The binder covers a largely helical face of nitrogen regulatory protein P-II, where small and hydrophobic side chains lie among arginines and aspartates. It is a nanobody of 113 residues, and both chains are numbered sequentially, without an antibody numbering scheme. All structures and all effects of sequence changes described here are computed, not measured.

Target sequence: MKLVTAVLPPHRVPDVMRALQSFGVRGVTVTEVQGYTPKRVRVEIYRGAEYRVDLSPRLRLDVLTLDFDAADLVRVIRAAGARGTGGGVVWVTPVEEVVRIRTRERGPDAV

Starting nanobody: DVQLQASGGGSVQAGGSLRLSCVASQNISSFLLIGWYRQVPGSQRERVALIIDDRPSYAGSVEGRFTISRDNAKNSIYLQMNNLKPEDSAVYYCRAFDGDTYWGQGTQVTVSS

Folding the sequences together gives this model.
């Protein structure tokens, strides 16, 4: 099994979700995250120390998938995500074990 | 509005072949996803074969037996189905996606033992 993960600007996620549905993905986990993208130096002074903070909201999508489908899902996410502005990244992580909590099904049967 | 017209279904014996066709009402090169889904009564439609970003993608159950292709000049896609099995019996649907979803009407494929 593989975990396909994408971090995207929020405005791109609806189109990516529809593309994933068209591919046949059964479930997507969505997590709200903050991304650090240094653009300009803004110096903030707090208690005599200088530091910079510039976080922007992002959405993280996680899709459990068969090894066979992972490369095609990356292509779906890239193609759908690229049709707008913003950017993003998609990566693949091997998953050692998947268990569906309700049924105790394992691996491919769990998704 | 995009219209998709599927054809080429029929009845064959196991081990046989069929070729499905789908004609779109507009240029097919603009779609993110275009291809074939199938449905057995009482089940959800399942992916069979797609063209994604100009490359073919197959469900594991049909890999090596089915071939998707397209002809941009004719606004058409094709599904060559070889070595057919009774499990392949279903209604086959053409689908396109460009941010919106478009479905063709189904064409029945029946594979006898």
């Amino acid at each position: 099994m593989k975990l396909v993960t994408a971090v995207l600007p929020p405005h791109r996620v609806p189109d990516v979700m529809r593309a994933l549905q068209s591919f046949g993905v059964r479930g997507v986990t969505v997590t709200e995250v903050q991304g650090y993208t240094p653009k300009r130096v803004r110096v903030e002074i707090y208690r005599g120390a200088e530091y910079r903070v510039d976080l922007s909201p992002r959405l993280r999508l996680d899709v459990l998938t068969l090894d066979f489908d992972a490369a095609d899902l990356v292509r779906v996410i890239r193609a759908a995500g690229a049709r707008g502005t913003g950017g993003g990244v998609v990566w693949v992580t091997p998953v050692e074990e998947v268990v569906r909590i309700r049924t105790r099904e394992r691996g491919p049967d769990a998704v | 509005d995009v219209q998709l017209q599927a054809s080429g279904g029929g009845s064959v014996q196991a081990g046989g072949s069929l070729r499905l066709s789908c004609v779109a009402s507009q240029n097919i090169s603009s779609f993110l996803l275009i291809g074939w889904y199938r449905q057995v009564p009482g089940s959800q439609r399942e992916r069979v074969a797609l063209i994604i970003d100009d490359r073919p993608s197959y469900a594991g159950s049909v890999e090596g037996r089915f071939t998707i292709s397209r002809d941009n000049a004719k606004n058409s896609i094709y599904l060559q189905m070889n070595n057919l099995k009774p499990e392949d019996s279903a209604v086959y649907y053409c689908r396109a996606f460009d941010g919106d979803t478009y479905w063709g009407q189904g064409t029945q494929v029946t594979v006898s033992s």

In the starting model, the binder's CDR1 lies against target Ser22, Ala79 and Ala80. CDR2 covers target Phe23 and the helix from Asp72 to Ala79, while CDR3 meets target Arg18, Ala19, Ser22 and Arg83. Each mutant is built on the current lead and compared with it, beginning with the starting nanobody. All replacements are in the binder.

## Mutant 1: positions 56 and 57

Pro56→Thr with Ser57→Asp comes out far behind in the prediction. In the lead's CDR2, Pro56 grazes target Arg75 and Ser57 hydrogen-bonds to target Asp72. The mutant cannot be placed reliably on the target. An aspartate facing Asp72 would plausibly be repelled, although losing the proline may also matter.

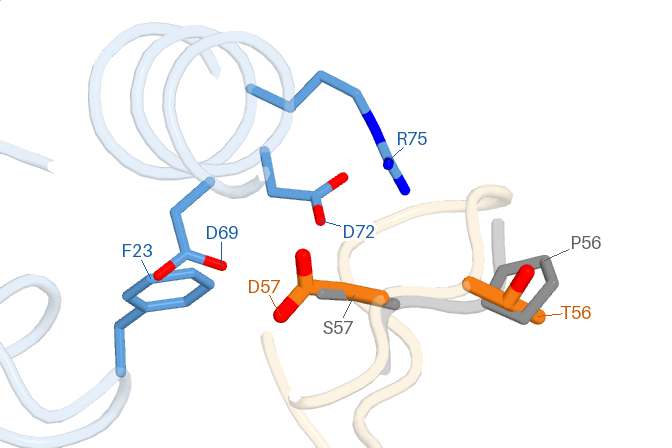
Ser57→Asp and Pro56→Thr laid onto the lead's pose near target Asp72 and Arg75, with old side chains in gray, new ones in orange and target residues in blue. Throughout, dashed lines are the polar contacts of just the one model drawn; only those that persist from model to model count as bonds in the text.

## Mutant 2: position 99

Gly99→Asn leaves predicted binding about the same. The CDR3 glycine hydrogen-bonds through its backbone to target Arg18, whereas the asparagine only brushes target Asp15, Arg18 and Arg83. Binder Leu32 picks up contact with target Ala19, but the exchange brings no net benefit and Gly99 stays.

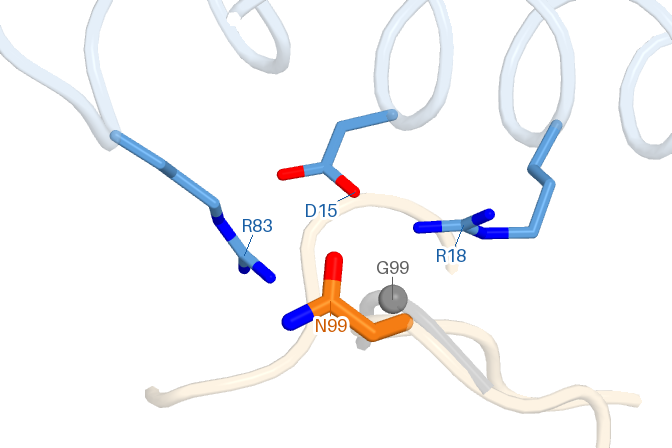
Gly99→Asn beside target Asp15, Arg18 and Arg83.

## Mutant 3: positions 34 and 56

Ile34→Val with Pro56→Thr gives a poorer predicted binder. Neither side chain at CDR1 position 34 makes lasting contact with the target, and Thr56 merely skims target Asp72 and Arg75. These contacts do not explain the loss, which could instead reflect the nanobody's internal packing or loop shape.

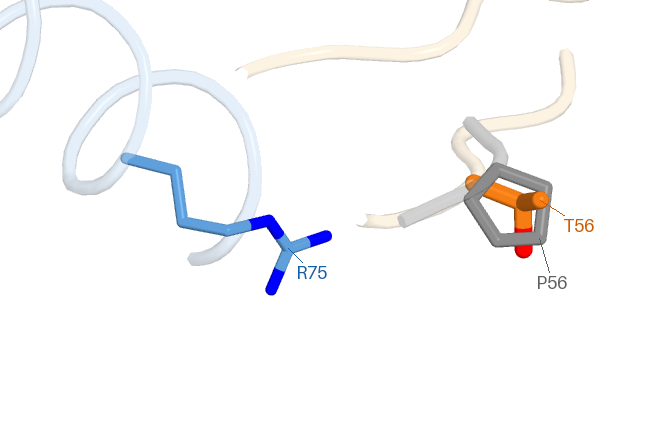
Pro56→Thr near target Arg75.

## Mutant 4: position 33

Leu33→Phe is predicted to boost binding and becomes the current lead. The CDR1 leucine rests on target Ser22, and the larger ring reaches target Phe23 as well, probably making better use of that hydrophobic surface.

Its neighbours adjust too. Binder Ile52 now presses on target Asp72, and binder Asp53 on target Arg75 and Arg78. The gain comes even though binder Ser57 sits less closely against Asp72 and framework residues Tyr37 and Arg47 lose their hydrogen bonds to the target backbone.

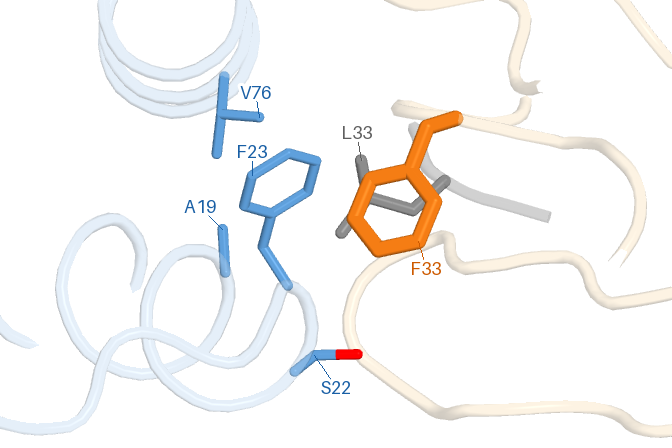
Leu33→Phe among target Ala19, Ser22, Phe23 and Val76.

## Mutant 5: positions 52 and 99

Together, Ile52→Leu and Gly99→Asp are predicted to diminish binding sharply. Leu52 in CDR2 touches the same target residues as the isoleucine: Phe23, Asp72, Arg75 and Val76. Asp99, however, brings a negative charge close to target Asp15, where glycine had none. Binder Asp53 also loses its packing against target Arg78. Repulsion is a likely contributor, but the changed branching at 52 may share the blame.

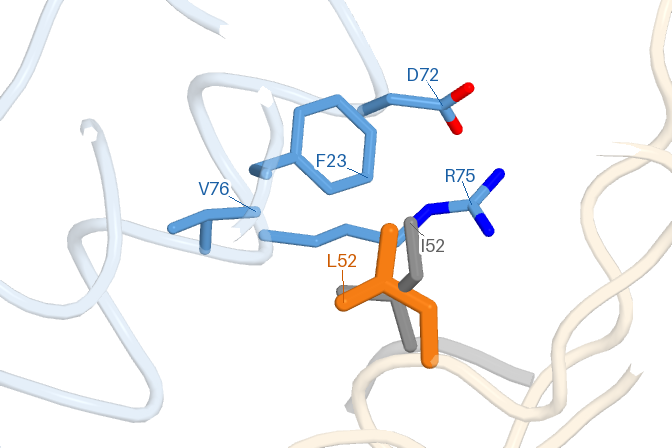
Ile52→Leu against target Phe23, Asp72, Arg75 and Val76.

## Mutant 6: positions 50 and 57

The pair Leu50→Lys and Ser57→Asp makes a much poorer predicted binder, with no dependable binding position. Leu50 in CDR2 lies on target Phe23, so lysine would put a charge on a hydrophobic contact. Asp57 would again confront target Asp72 in place of the serine's hydrogen bond. Either could account for the result.

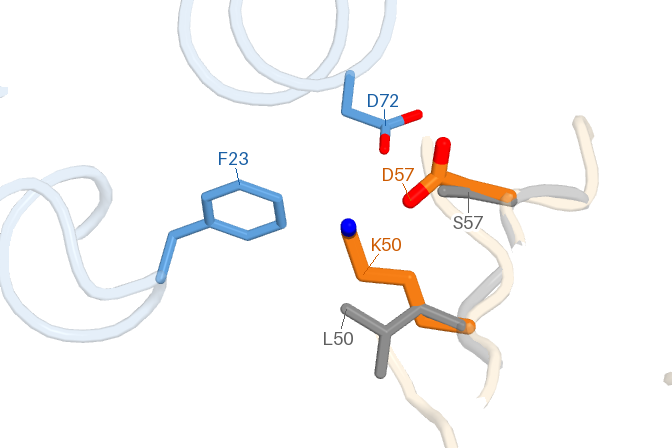
Leu50→Lys and Ser57→Asp laid onto the lead's pose near target Phe23 and Asp72.

## Mutant 7: position 55

Arg55→Thr comes out level in the prediction, so the lead is unchanged. Both side chains lean on target Arg75 from CDR2. Removing a positive charge next to an arginine might be expected to help, but this contact appears tolerant of both length and charge.

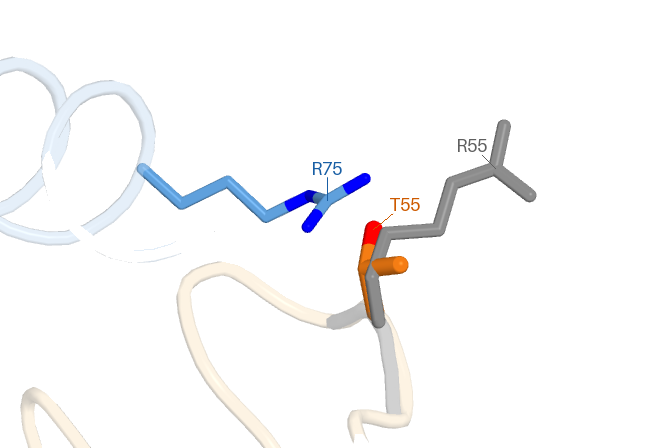
Arg55→Thr next to target Arg75.

## Mutant 8: positions 32 and 55

Leu32→Val combined with Arg55→Thr comes out ahead in the prediction, and both are carried forward. Thr55 keeps the contact with target Arg75. In CDR1, Leu32 touches target Ala79, Ala80 and Arg83, while the shorter valine keeps the alanines and lets go of the arginine. Since Thr55 alone makes no difference, valine is the likelier source of the gain, perhaps because it sits more snugly on the flat alanine patch.

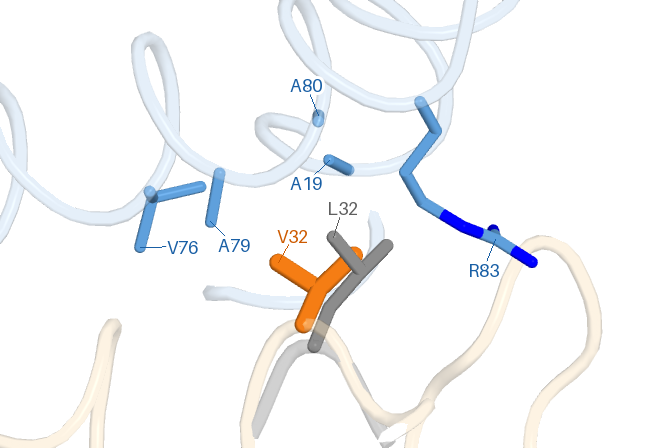
Leu32→Val with target Val76, Ala79, Ala80 and Arg83.

## Mutant 9: positions 99 and 101

Gly99→Asn with Thr101→Asn yields a better predicted binder, which takes over as the current lead. Where glycine offers only a backbone hydrogen bond to target Arg18, Asn99 rests against that residue and hydrogen-bonds to both it and target Asp15. An amide can donate and accept, which suits a site between opposite charges.

Further along CDR3, Asn101 preserves the threonine's hydrogen bond to target Ser22, though binder Arg95 loses its bond to that serine's side chain. Asn99 brings no gain in mutant 2, so any benefit from it seems to depend on the surrounding residues.

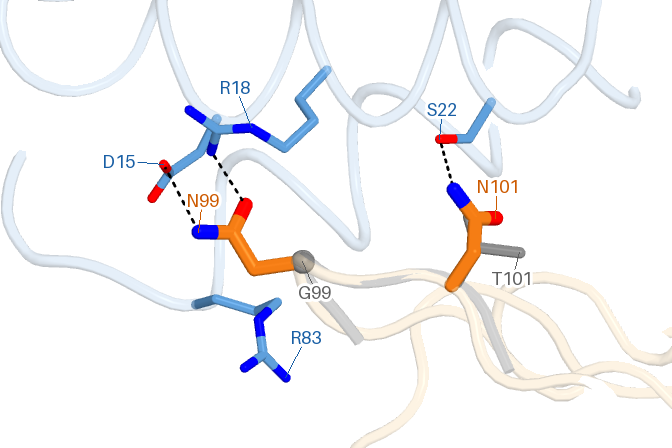
Gly99→Asn and Thr101→Asn near target Asp15, Arg18, Ser22 and Arg83.

## Mutant 10: positions 28 and 101

With Ile28→Val and Asn101→Thr, the prediction hardly moves and the lead stands. CDR1 position 28 has no persistent target contact either way, and Thr101 hydrogen-bonds to target Ser22 just as asparagine does. Binder Arg47 and Arg95 regain hydrogen bonds to the target's Phe23 backbone and Ser22, respectively, without net benefit. This points toward Asn99 as the more useful replacement in mutant 9.

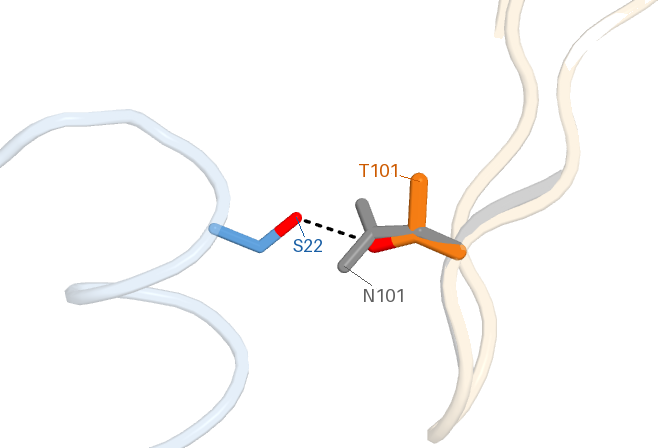
Asn101→Thr beside target Ser22.

## Mutant 11: positions 30 and 101

Ser30→Gly with Asn101→Thr ties with the current lead in the prediction and is not kept. Ser30 in CDR1 makes only glancing contact with target Arg83, while the glycine forms a backbone hydrogen bond to it. Thr101 again maintains the bond to target Ser22, suggesting that either small polar residue serves there.

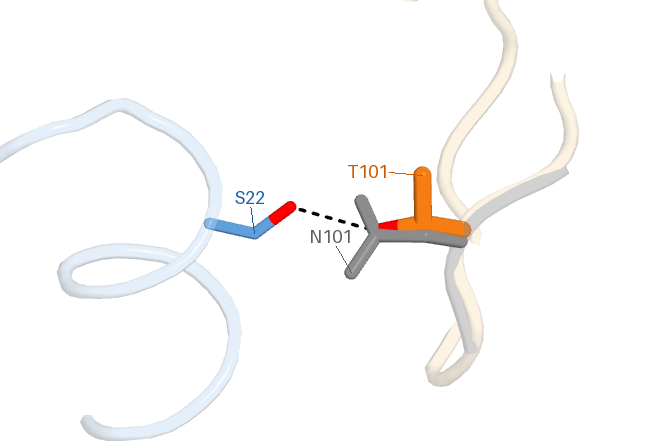
Asn101→Thr at target Ser22.

## Mutant 12: positions 28 and 30

Predicted binding is essentially unchanged by Ile28→Val and Ser30→Gly, and neither is adopted. Val28, like the isoleucine, has no stable contact with the target. Gly30 again trades the serine's faint touch on target Arg83 for a backbone hydrogen bond, which appears to be worth little at this edge of the interface.

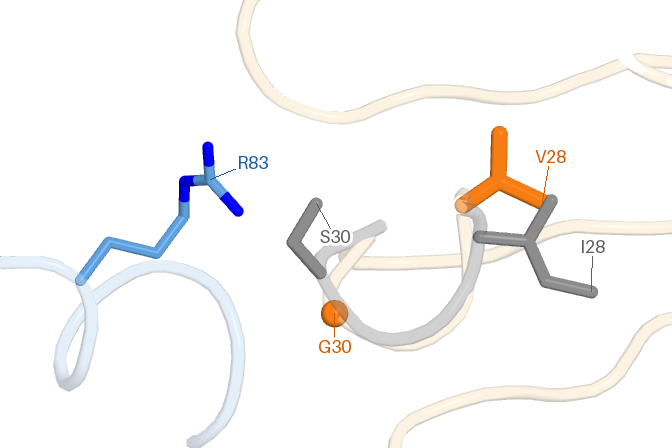
Ser30→Gly and Ile28→Val, with target Arg83.

## Mutant 13: position 101

Asn101→Phe falls far behind in the prediction. The ring cannot replace the asparagine's hydrogen bond to target Ser22 and scarcely reaches that residue. Binder Arg95 regains its bond to Ser22, but binder Asp98 loses its backbone bond to target Arg83, and binder Asn99 its bonds to target Asp15 and Arg18. A bulky nonpolar group here seems to unsettle the neighbouring stretch of CDR3.

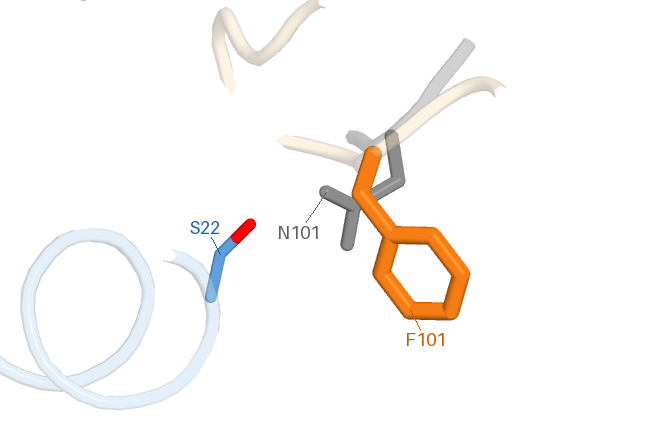
Asn101→Phe near target Ser22.

## Mutant 14: positions 52 and 57

Ile52→Met with Ser57→Ala is predicted to diminish binding greatly, and the modelled complex is too uncertain to read. Methionine puts a flexible chain where isoleucine fits against target Phe23, Asp72, Arg75 and Val76. Alanine removes the hydroxyl that bonds to Asp72. This loss involves no added charge, so shape at 52, the hydroxyl at 57 or both probably matter.

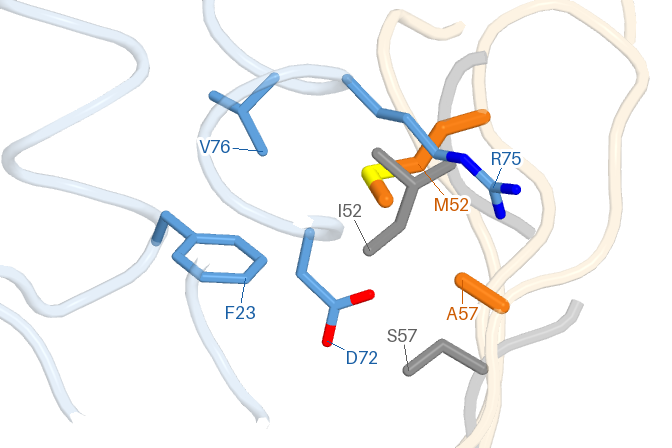
Ile52→Met and Ser57→Ala with target Phe23, Asp72, Arg75 and Val76.

## Mutant 15: positions 55 and 99

The mutant carrying Thr55→Arg and Asn99→Asp comes out behind in the prediction. Arg55 lies on target Arg75 as threonine does. Asp99 gives up the asparagine's hydrogen bonds to target Asp15 and Arg18, placing its charge near Asp15 and forming a salt bridge with target Arg83. Meanwhile, binder Asp98 loses its backbone bond to Arg83. As the swap at 55 is neutral in mutant 7, Asp99 is the likelier cause despite its salt bridge.

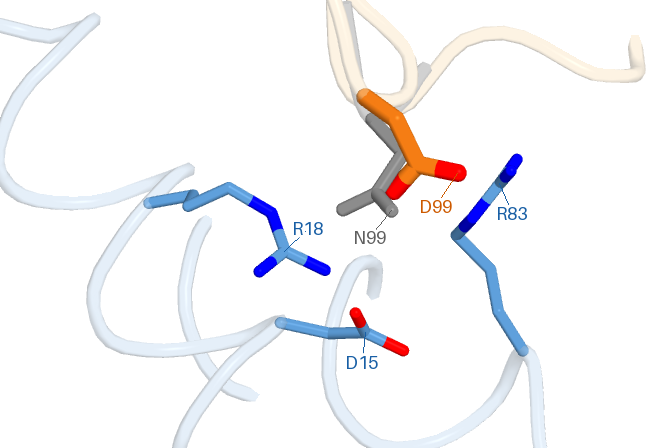
Asn99→Asp among target Asp15, Arg18 and Arg83.

## Mutant 16: positions 52 and 99

Ile52→Phe with Asn99→Arg is a far poorer predicted binder, for which no convincing arrangement on the target emerges. The ring may be too large for the isoleucine's place among target Phe23, Asp72, Arg75 and Val76. Arginine would replace the amide bonded to target Asp15 and Arg18 with a long, positive side chain near Arg18 and Arg83. Their effects cannot be separated.

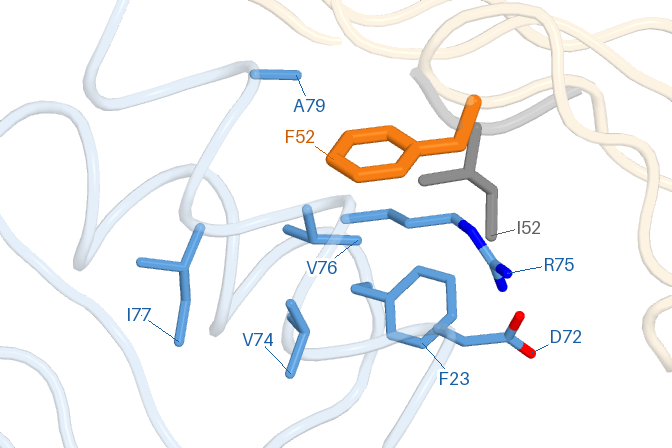
Ile52→Phe laid onto the lead's pose near target Phe23, Asp72, Arg75, Val76 and Ala79.

## Mutant 17: position 30

On its own, Ser30→Gly neither boosts nor diminishes predicted binding appreciably, so serine stays. The serine's slight contact with target Arg83 disappears, and this time glycine forms no lasting bond in its place. Binder Asp98 gains a salt bridge to Arg83 with no net benefit. Contacts with this arginine seem to rearrange easily.

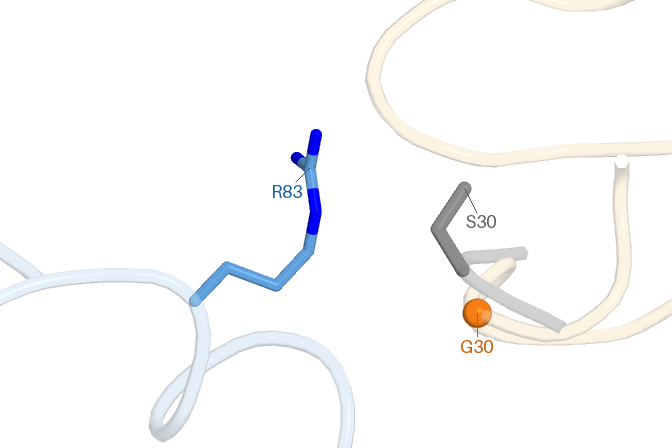
Ser30→Gly near target Arg83.

## Mutant 18: positions 50 and 53

A large drop in predicted binding follows Leu50→Val and Asp53→Tyr. Val50 still touches target Phe23. In CDR2, Asp53 lies against target Arg75, Arg78 and Ala79 and forms a salt bridge with Arg78, whereas tyrosine retains only Ala79. Farther off, binder Val32 loses contact with target Val76, and hydrogen bonds from CDR3 to target Asp15 and Arg83 disappear. The missing charge is the more evident explanation, though the shorter residue at 50 may contribute.

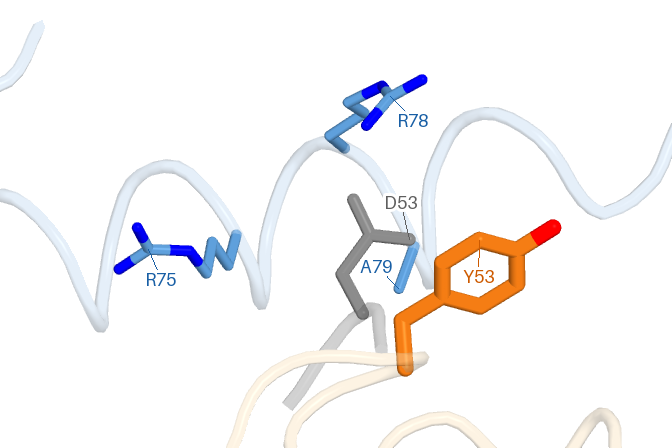
Asp53→Tyr beside target Arg75, Arg78 and Ala79.

## Mutant 19: positions 33 and 99

Phe33→Ile with Asn99→Gly lands far behind the current lead in the prediction. Isoleucine touches target Val76 instead of Ser22 and Phe23, and glycine keeps only a backbone hydrogen bond to target Arg18, giving up Asp15. Binder Val32 slips off target Val76 and Ala80, and binder Asp53 off target Arg75. Renewed bonds from binder Tyr37 and Arg95 to target Ser22 do not compensate. Both replacements remove contacts associated with earlier gains, so both may contribute.

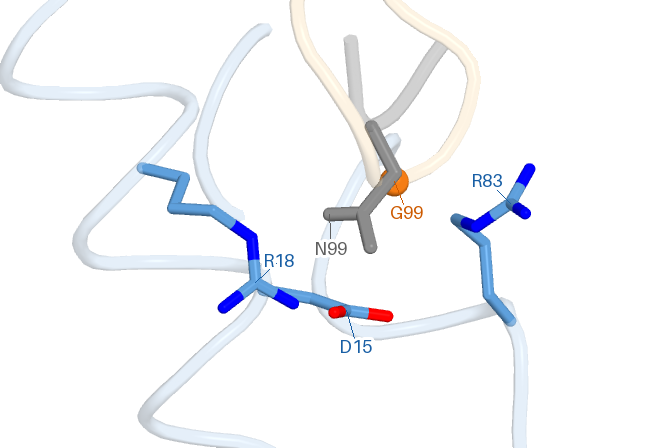
Asn99→Gly near target Asp15, Arg18 and Arg83.

## The resulting design

The best design overall is mutant 9, which carries Leu32→Val, Leu33→Phe, Arg55→Thr, Gly99→Asn and Thr101→Asn. It is a far better predicted binder than the starting nanobody, and its interface is modelled with confidence.

Final sequence: DVQLQASGGGSVQAGGSLRLSCVASQNISSFVFIGWYRQVPGSQRERVALIIDDTPSYAGSVEGRFTISRDNAKNSIYLQMNNLKPEDSAVYYCRAFDNDNYWGQGTQVTVSS

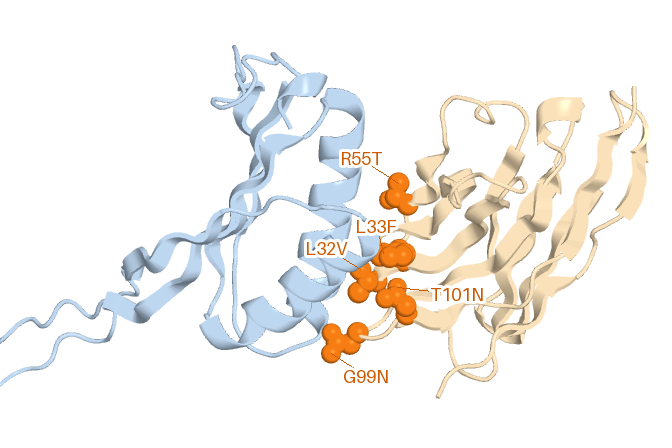
The whole final complex, with the target in pale blue, the binder in pale orange and the side chains that differ from the start as orange spheres.

## What this target wants from a binder

The predictions favor closely fitted hydrophobic residues over the target's Phe23, Val76, Ala79 and Ala80. On the binder, that means a compact valine at 32, an aromatic ring at 33, leucine at 50 and isoleucine at 52. Every mutant that changes 50 or 52 falls far behind, although each also carries another replacement. Binder Phe97 covers target Arg18, Ala19 and Ser22, and binder Arg95 and Asp98 add hydrogen bonds, but none of these is varied.

Around that core, the predictions favor matched polar groups: Asp53 facing target Arg78, the Ser57 hydroxyl facing target Asp72, a neutral amide at 99 between target Asp15 and Arg18, and asparagine or threonine at 101 for target Ser22. Binder positions 28, 30 and 55 tolerate the replacements tried.

The clearest thing to avoid is a bulky nonpolar ring at 101. Results from paired replacements also argue against acids at 57 or 99, where they face target aspartates, against charge at 50 or arginine at 99, and against giving up Pro56 or the acid at 53.